Target: the helix-turn-helix transcriptional regulator from Bacteroidota, possibly one domain of it: MSLSKSPLELYIIEAVKNKRKKLKKSQEDIAKVLGVTVGYIGQIESKKLKSMYSYNQLNELAKYFKCSPKDFMPEEPVEE

Starting antibody Fv, heavy chain then light chain, each numbered sequentially: VH: EVQLVESGGGLVQPGGSLRLSCAASGLTISKHNIRWVRQAPGKGLEWVSLIRWNGNTNYADSVKGRFIISRHNSKNILYLQMNSLRAEDTAVYFCARGSVYTSKAVWGQGTAVTVSA VL: DIQLTQSPSFLSASVGDRVTITCRASQGIILFIAWYQQKPGRAPKLLIYANDILASGVPSRFSGSGSGTVFTLTISSLQPEDFATYYCQQDKRGRTTFGQGTKLEIK

In silico complex, binder last:
Amino acid sequence: MSLSKSPLELYIIEAVKNKRKKLKKSQEDIAKVLGVTVGYIGQIESKKLKSMYSYNQLNELAKYFKCSPKDFMPEEPVEE
Amino acid sequence: EVQLVESGGGLVQPGGSLRLSCAASGLTISKHNIRWVRQAPGKGLEWVSLIRWNGNTNYADSVKGRFIISRHNSKNILYLQMNSLRAEDTAVYFCARGSVYTSKAVWGQGTAVTVSA
Amino acid sequence: DIQLTQSPSFLSASVGDRVTITCRASQGIILFIAWYQQKPGRAPKLLIYANDILASGVPSRFSGSGSGTVFTLTISSLQPEDFATYYCQQDKRGRTTFGQGTKLEIK
């Protein structure tokens, strides 16, 4: 079965999603932060679609969540 | 086809030592994170040890100081040196490659270790 | 270490039934879990990775869901070959934890 996201991309979207949910923020909340539609955030969080955060968007989310951009990255290279 | 084959299990007395081997084919052990996982009779899975692609290692608290994971890269063999063995180390020992975010899990069929007087 | 508690530990069901197994973390947020099936005398077989992605060759009646602290494995219509023990797994900072297992038996 073919996925549209790499293992690293899967890690990053899950890390952002968990941080968002821990802070009780909706997809709409982060869509506003990034200046995109809520539908686009939904596409990014989908494991079967190619839409993905840019590096600059991850930096903006780190500011919003008051964390480091590295908090979205695995501590080691992902296997695959 | 990718395979992991464990060997070296057997009967050993408490306080004894045993060295398990895991021979790999179809994958290069030094490029992956490889684990030892054990399963006592009738019990669940218990992680024992990890060696990473970069050579760094981790151990479960229950075996730390007694067990040593290592590998021989040119032979493509993973080892588990088990020292100061106890009855509670009795289990089938598996070597396994894979992680929770990748589809490429490979497990051996296991080798049985019995620690009994 | 994060402890994973599976519910139920034991389940009796009939062919054709829908079953759900839950895996709950003791603390913290888990980004990813995997689900394994194990039959007696055999090595574990990967069913689901990354919470909800079906491993190659696994029938579509298996599905996963959940995030954060609670995850589920669902079998939509139980088949005779599905009677086995099921484990969830997490990895964090080089340390692996398995749930205690759920034994699924034929009623």

Every structure and every outcome here is computed, not measured, so all statements about binding are predictions.

## Step 1: light-chain L31N, D52M and R93K

Once L31N, D52M and R93K are introduced together in the light chain, the binder is predicted to become a weaker binder. In the baseline, L31 in CDR-L1 lies against the target's Y11, E14, A15 and N18. D52 in CDR-L2 forms a salt bridge with target K47, and R93 in CDR-L3 forms one with target E75. None of the replacements can be placed reliably, so their contacts stay unknown. A likely factor is chemical: N31 is polar where L31 was greasy, and M52 has no charge to offer K47. R93K at least keeps its positive charge. The substitutions came together, so none can be blamed alone, and the baseline is unchanged.

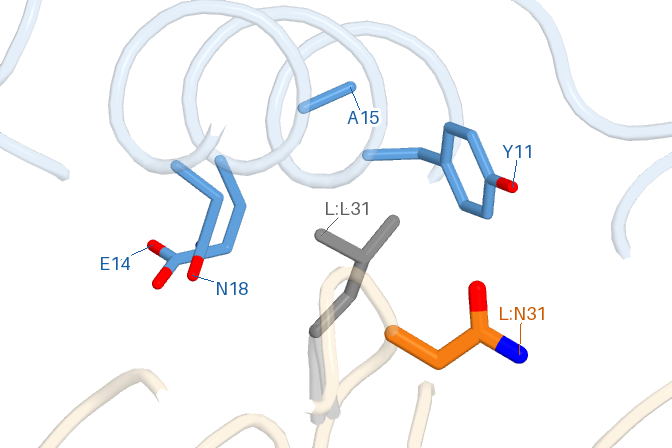
Light-chain L31N laid onto the earlier design's pose, with target Y11, E14, A15 and N18; the old side chain is gray, the new one orange and the target's residues blue. These views use one predicted model apiece and draw its polar contacts as dashes; some don't hold up in repeat predictions, and the text doesn't count them.

## Step 2: heavy-chain Y101F

After Y101F, the binder is expected to show parity in affinity with the baseline. Y101 sits in CDR-H3 against the target's P7 and V78, and F101 keeps both contacts. Elsewhere, heavy-chain R97 gains a hydrogen bond to the backbone of target E80, while light-chain I29 loses its contact with target N18. The substitution removes only a hydroxyl, so the aromatic ring probably does most of the work here. The baseline keeps Y101.

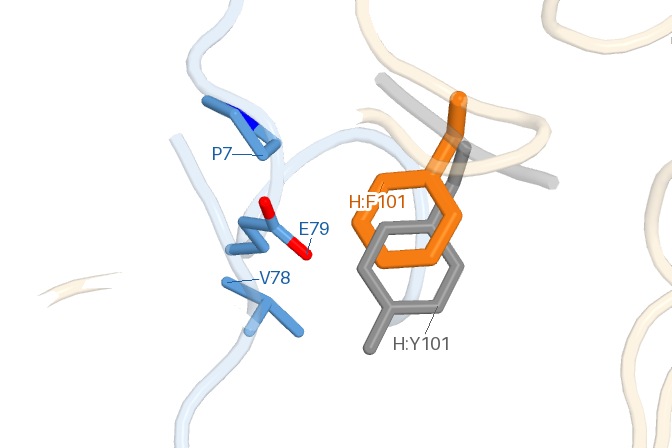
Heavy-chain Y101F beside target P7, V78 and E79.

## Step 3: light-chain L31I

The L31I variant binds the target far better, probably. I31 still lies against the target's Y11, E14 and A15, though it gives up N18. The heavy chain gains contacts: R97 hydrogen-bonds to the backbone of target E80, Y101 reaches target Y11, and T102 rests on target E80. Isoleucine is as greasy as leucine but differently branched, so shape rather than polarity probably matters. Why a light-chain change should bring heavy-chain gains is not clear from the contacts. L31I is carried forward, and the baseline now has I31.

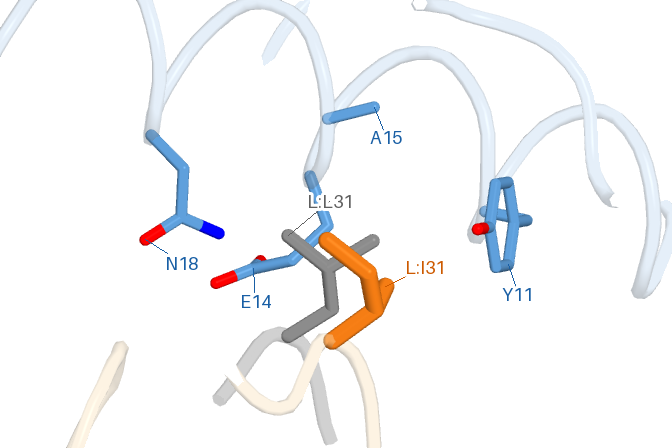
Light-chain L31I beside target Y11, E14, A15 and N18.

## Step 4: heavy-chain R97N and S99D, light-chain D52A

Once R97N, S99D and D52A are introduced, the binder is predicted to become a much weaker binder. R97 in CDR-H3 had hydrogen-bonded to the backbone of target E80; N97 only grazes target E79. S99, also in CDR-H3, had rested on E79, and D99 now sets a negative charge near that negative residue. In CDR-L2, A52 cannot replace the salt bridge from D52 to target K47. The contact of heavy-chain T102 with E80 and the backbone hydrogen bond from light-chain A50 to K47 also vanish. Lost and mismatched charge plausibly explains the drop, but the shares cannot be separated. The baseline stands.

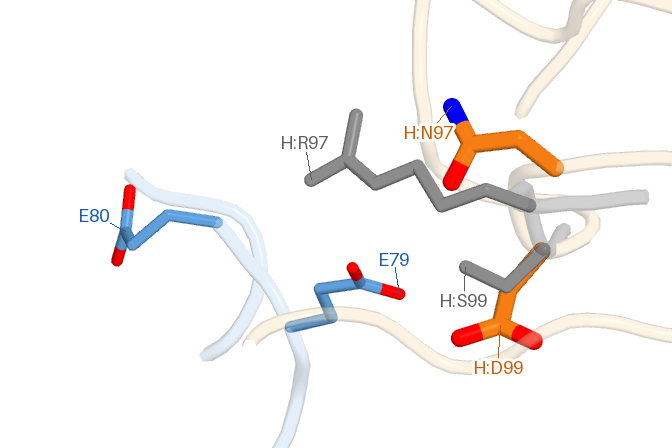
Heavy-chain R97N and S99D beside target E79 and E80.

## Step 5: heavy-chain R35I and K104L, light-chain F32M

After R35I, K104L and F32M, the binder is expected to show a large loss in affinity relative to the baseline. R35 in CDR-H1 and K104 in CDR-H3 only just reach the target's E79 and E80; I35 and L104 hold no steady contact. In CDR-L1, M32 keeps the contacts of F32 with target L10, Y11 and E14. Heavy-chain Y101 gains packing against target P7 and a hydrogen bond to its backbone, but R97 and T102 lose their contacts with E80. Removing two positive charges near acidic residues may be costly, though this set cannot prove it. The baseline is kept.

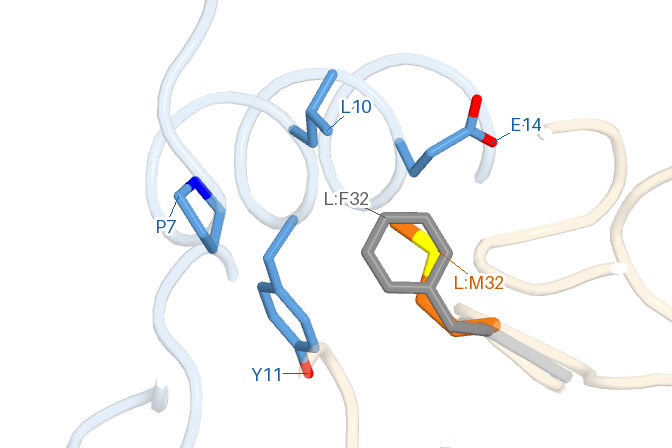
Light-chain F32M beside target P7, L10, Y11 and E14.

## Step 6: heavy-chain R97A

The R97A variant binds the target worse, probably. This substitution is tested alone. R97 had hydrogen-bonded to the backbone of target E80, and A97 makes no steady contact. Heavy-chain Y101 also loses target Y11, and T102 loses E80. Alanine's small side chain can neither hydrogen-bond nor carry a charge, which probably accounts for at least part of the loss. R97 remains in the baseline.

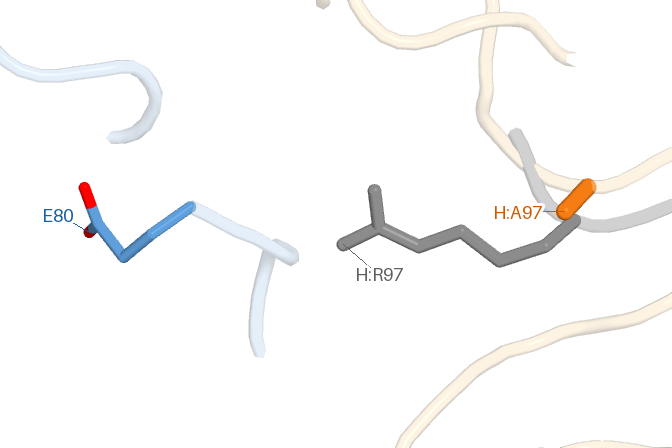
Heavy-chain R97A beside target E80.

## Step 7: light-chain L54I

Once L54I is introduced, the binder is predicted to become neither tighter nor weaker. L54 lies at the edge of CDR-L2, where it just brushes target M1; I54 has no steady contact. Little was there to lose, and the two side chains are similarly greasy, so a neutral result is unsurprising. The baseline keeps L54.

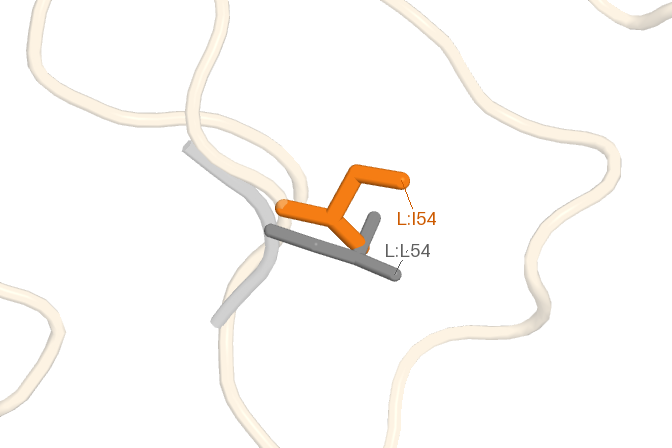
Light-chain L54I, with no target residue close enough to be drawn.

## Step 8: light-chain D52F

After D52F, the binder is expected to show a loss in affinity relative to the baseline. D52 had held target K47 through a salt bridge. F52 still lies against K47, but without the opposite charge. The backbone hydrogen bond from light-chain A50 to K47 disappears, as does the packing of I53 on the same lysine. With no other substitution present, the result suggests that a greasy ring is a poor exchange for a negative charge facing K47. D52 stays.

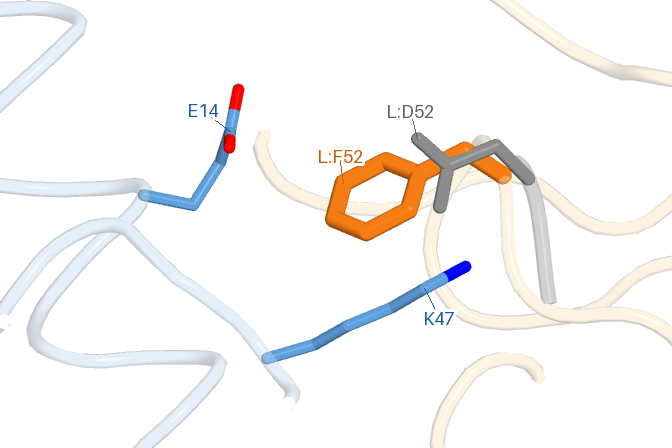
Light-chain D52F beside target E14 and K47.

## Step 9: heavy-chain S99E

The S99E variant binds the target about equally, probably. S99 had rested on target E79, and E99 places a like charge close to it. Heavy-chain Y101 gains packing on target P7 and E79 and a hydrogen bond to the backbone of E79, but loses Y11. R52 loses its salt bridge with target E76, and R97 its hydrogen bond to E80. The gains may offset the losses. The baseline keeps S99.

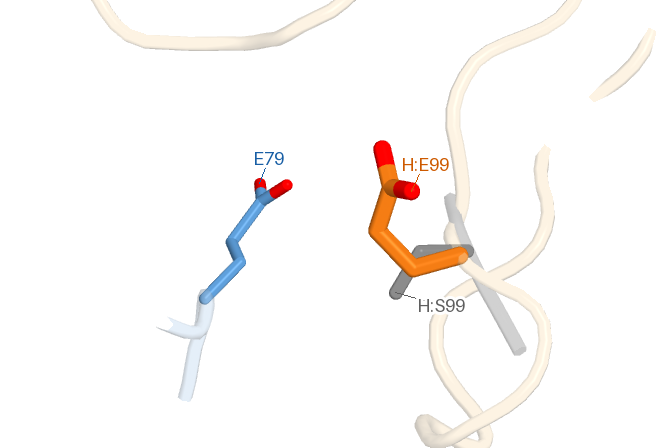
Heavy-chain S99E beside target E79.

## Step 10: heavy-chain N33H, light-chain F32H and I53Y

Once N33H, F32H and I53Y are introduced, the binder is predicted to become a much weaker binder. In the baseline, N33 in CDR-H1 rests on target E79, F32 on target L10, Y11 and E14, and I53 in CDR-L2 on target M1, L3 and K47. The model cannot settle any of the new side chains, so their contacts are unknown. Histidine is more polar than phenylalanine, which may suit the L10 and Y11 surface poorly, but the trial does not isolate that effect. The baseline holds.

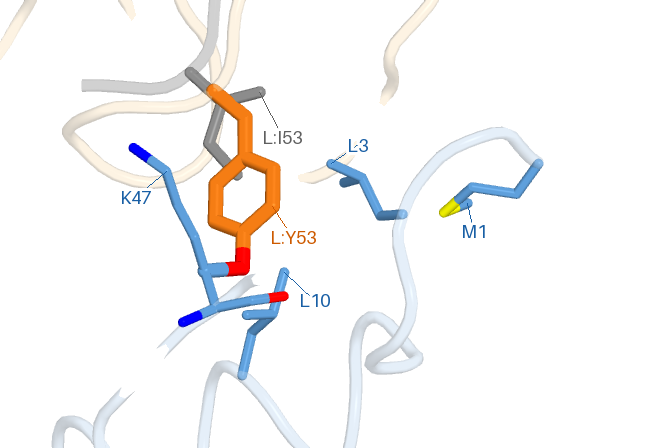
Light-chain I53Y beside target M1, L3, L10 and K47.

## Step 11: heavy-chain R52L, light-chain I53Q and L54F

After R52L, I53Q and L54F, the binder is expected to show a loss in affinity relative to the baseline. R52 in CDR-H2 had both packed against target E76 and formed a salt bridge with it; L52 keeps only the packing. Q53 retains target L3 but loses M1 and K47, while F54 loses the faint touch on M1. The backbone hydrogen bond from light-chain A50 to K47 is also gone. Losing a charge pair and greasy contact is a plausible joint cause. None of the three is carried forward.

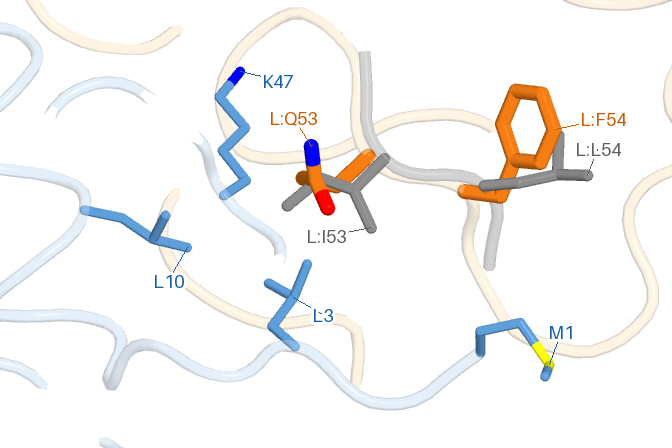
Light-chain I53Q and L54F beside target M1, L3, L10 and K47.

## Step 12: heavy-chain R52K, light-chain F32M and N51H

The variant with R52K, F32M and N51H binds the target worse, probably. K52 keeps both the packing and the salt bridge with target E76. H51 in CDR-L2 rests on target E14, which N51 only skimmed. M32 still meets target L10 and E14 but loses Y11. The missing aromatic ring beside Y11 may matter, though the grouping leaves this open. The baseline is unchanged.

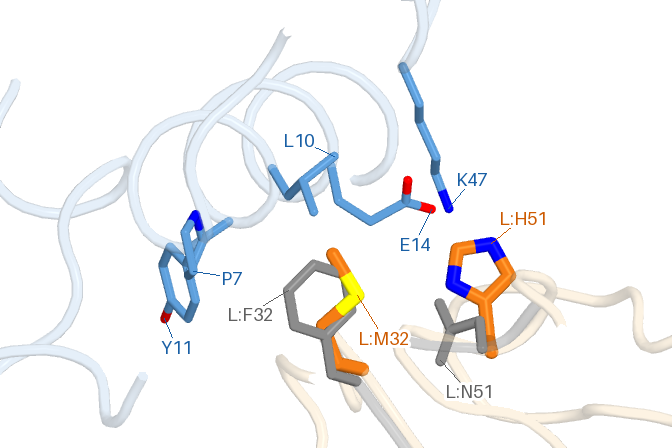
Light-chain F32M and N51H beside target P7, L10, Y11, E14 and K47.

## Step 13: heavy-chain S99F, light-chain Y49D and I53L

Once S99F, Y49D and I53L are introduced, the binder is predicted to become a weaker binder. F99 loses the contact S99 made with target E79. Framework residue Y49 had only skimmed target L3, and D49 does not hold it. L53 keeps L3 and K47 but drops M1. Heavy-chain R97 also loses E80, and Y101 loses Y11. A greasy ring beside acidic E79 is a doubtful match, but no single substitution can be held responsible. The baseline remains.

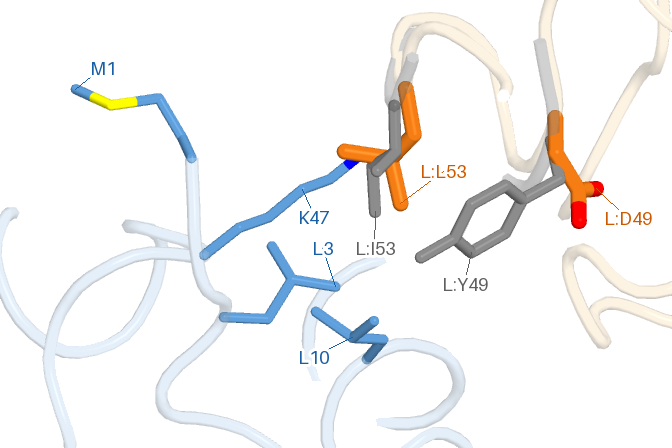
Light-chain I53L and Y49D beside target M1, L3, L10 and K47.

## Step 14: heavy-chain G98L and S99N, light-chain K92R

After G98L, S99N and K92R, the binder is expected to show a gain in affinity over the baseline. L98 in CDR-H3 touches target E79 as lightly as G98 did, and N99 holds E79 more loosely than S99. In CDR-L3, R92 comes within light reach of target E75, where K92 had no steady contact. Heavy-chain T102 now also rests on target P7. These modest changes do not clearly explain the gain, and the credit cannot be divided. All three substitutions are carried forward into the new baseline.

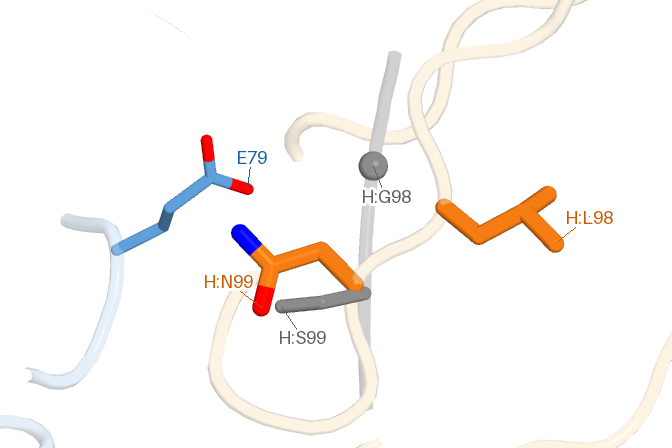
Heavy-chain S99N and G98L beside target E79.

## Step 15: heavy-chain H32Y and W53Y, light-chain N51L

The variant with H32Y, W53Y and N51L binds the target far worse, probably. Y32 in CDR-H1 settles on target E79, which H32 only skimmed. Y53 in CDR-H2 lightly touches target P77, and L51 lightly touches E14 and K47. Y101 gains P7. The one recorded loss is the backbone hydrogen bond from light-chain G68 to target N18, which hardly accounts for so large a drop. The contacts leave this result unexplained, and the baseline stays as it was.

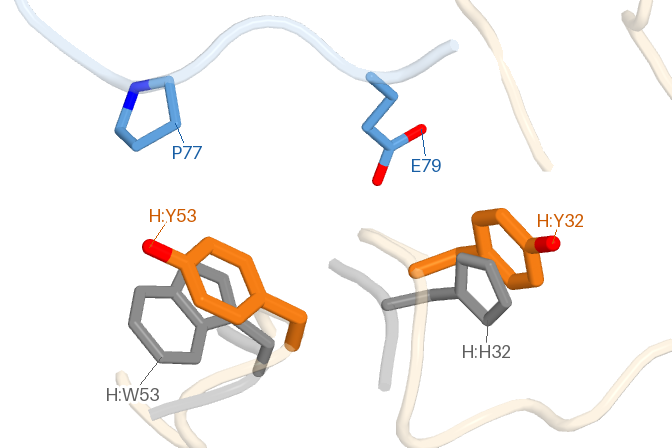
Heavy-chain H32Y and W53Y beside target P77 and E79.

## What this target wants from a binder

The best design is the baseline from step 14. It differs from the start by light-chain L31I and K92R and heavy-chain G98L and S99N, and is predicted to bind far better.

Final design, heavy chain then light chain: VH: EVQLVESGGGLVQPGGSLRLSCAASGLTISKHNIRWVRQAPGKGLEWVSLIRWNGNTNYADSVKGRFIISRHNSKNILYLQMNSLRAEDTAVYFCARLNVYTSKAVWGQGTAVTVSA VL: DIQLTQSPSFLSASVGDRVTITCRASQGIIIFIAWYQQKPGRAPKLLIYANDILASGVPSRFSGSGSGTVFTLTISSLQPEDFATYYCQQDRRGRTTFGQGTKLEIK

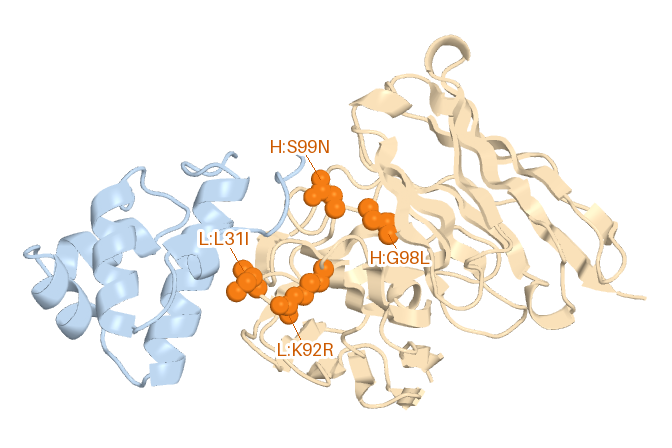
The whole final complex, target pale blue and binder pale orange, with the side chains that differ from the start as orange spheres.

The predictions favor matching charge at both ends of the interface. Toward the target's acidic E75, E76, E79 and E80, the heavy chain offers R52, R97 and K104, and the light chain R93. The case is firmest for R97, since alanine alone weakens the predicted binding. At the other end, light-chain D52 should stay negative to face target K47; phenylalanine alone costs affinity in the model.

Between them, the light chain needs a greasy surface. Isoleucine is clearly favored over leucine at position 31, against Y11, E14 and A15. F32 and I53 also look worth keeping, but their replacements were only tried in groups. Heavy-chain position 101 wants an aromatic ring, and tyrosine and phenylalanine are predicted to serve about equally.

Avoid removing the charge at heavy-chain R97 or light-chain D52. Be wary of doing so at R52, where the evidence is a grouped trial. Heavy-chain position 99 gives no simple rule: glutamate alone is tolerated, asparagine belongs to a favorable set, and aspartate and phenylalanine appear in unfavorable ones.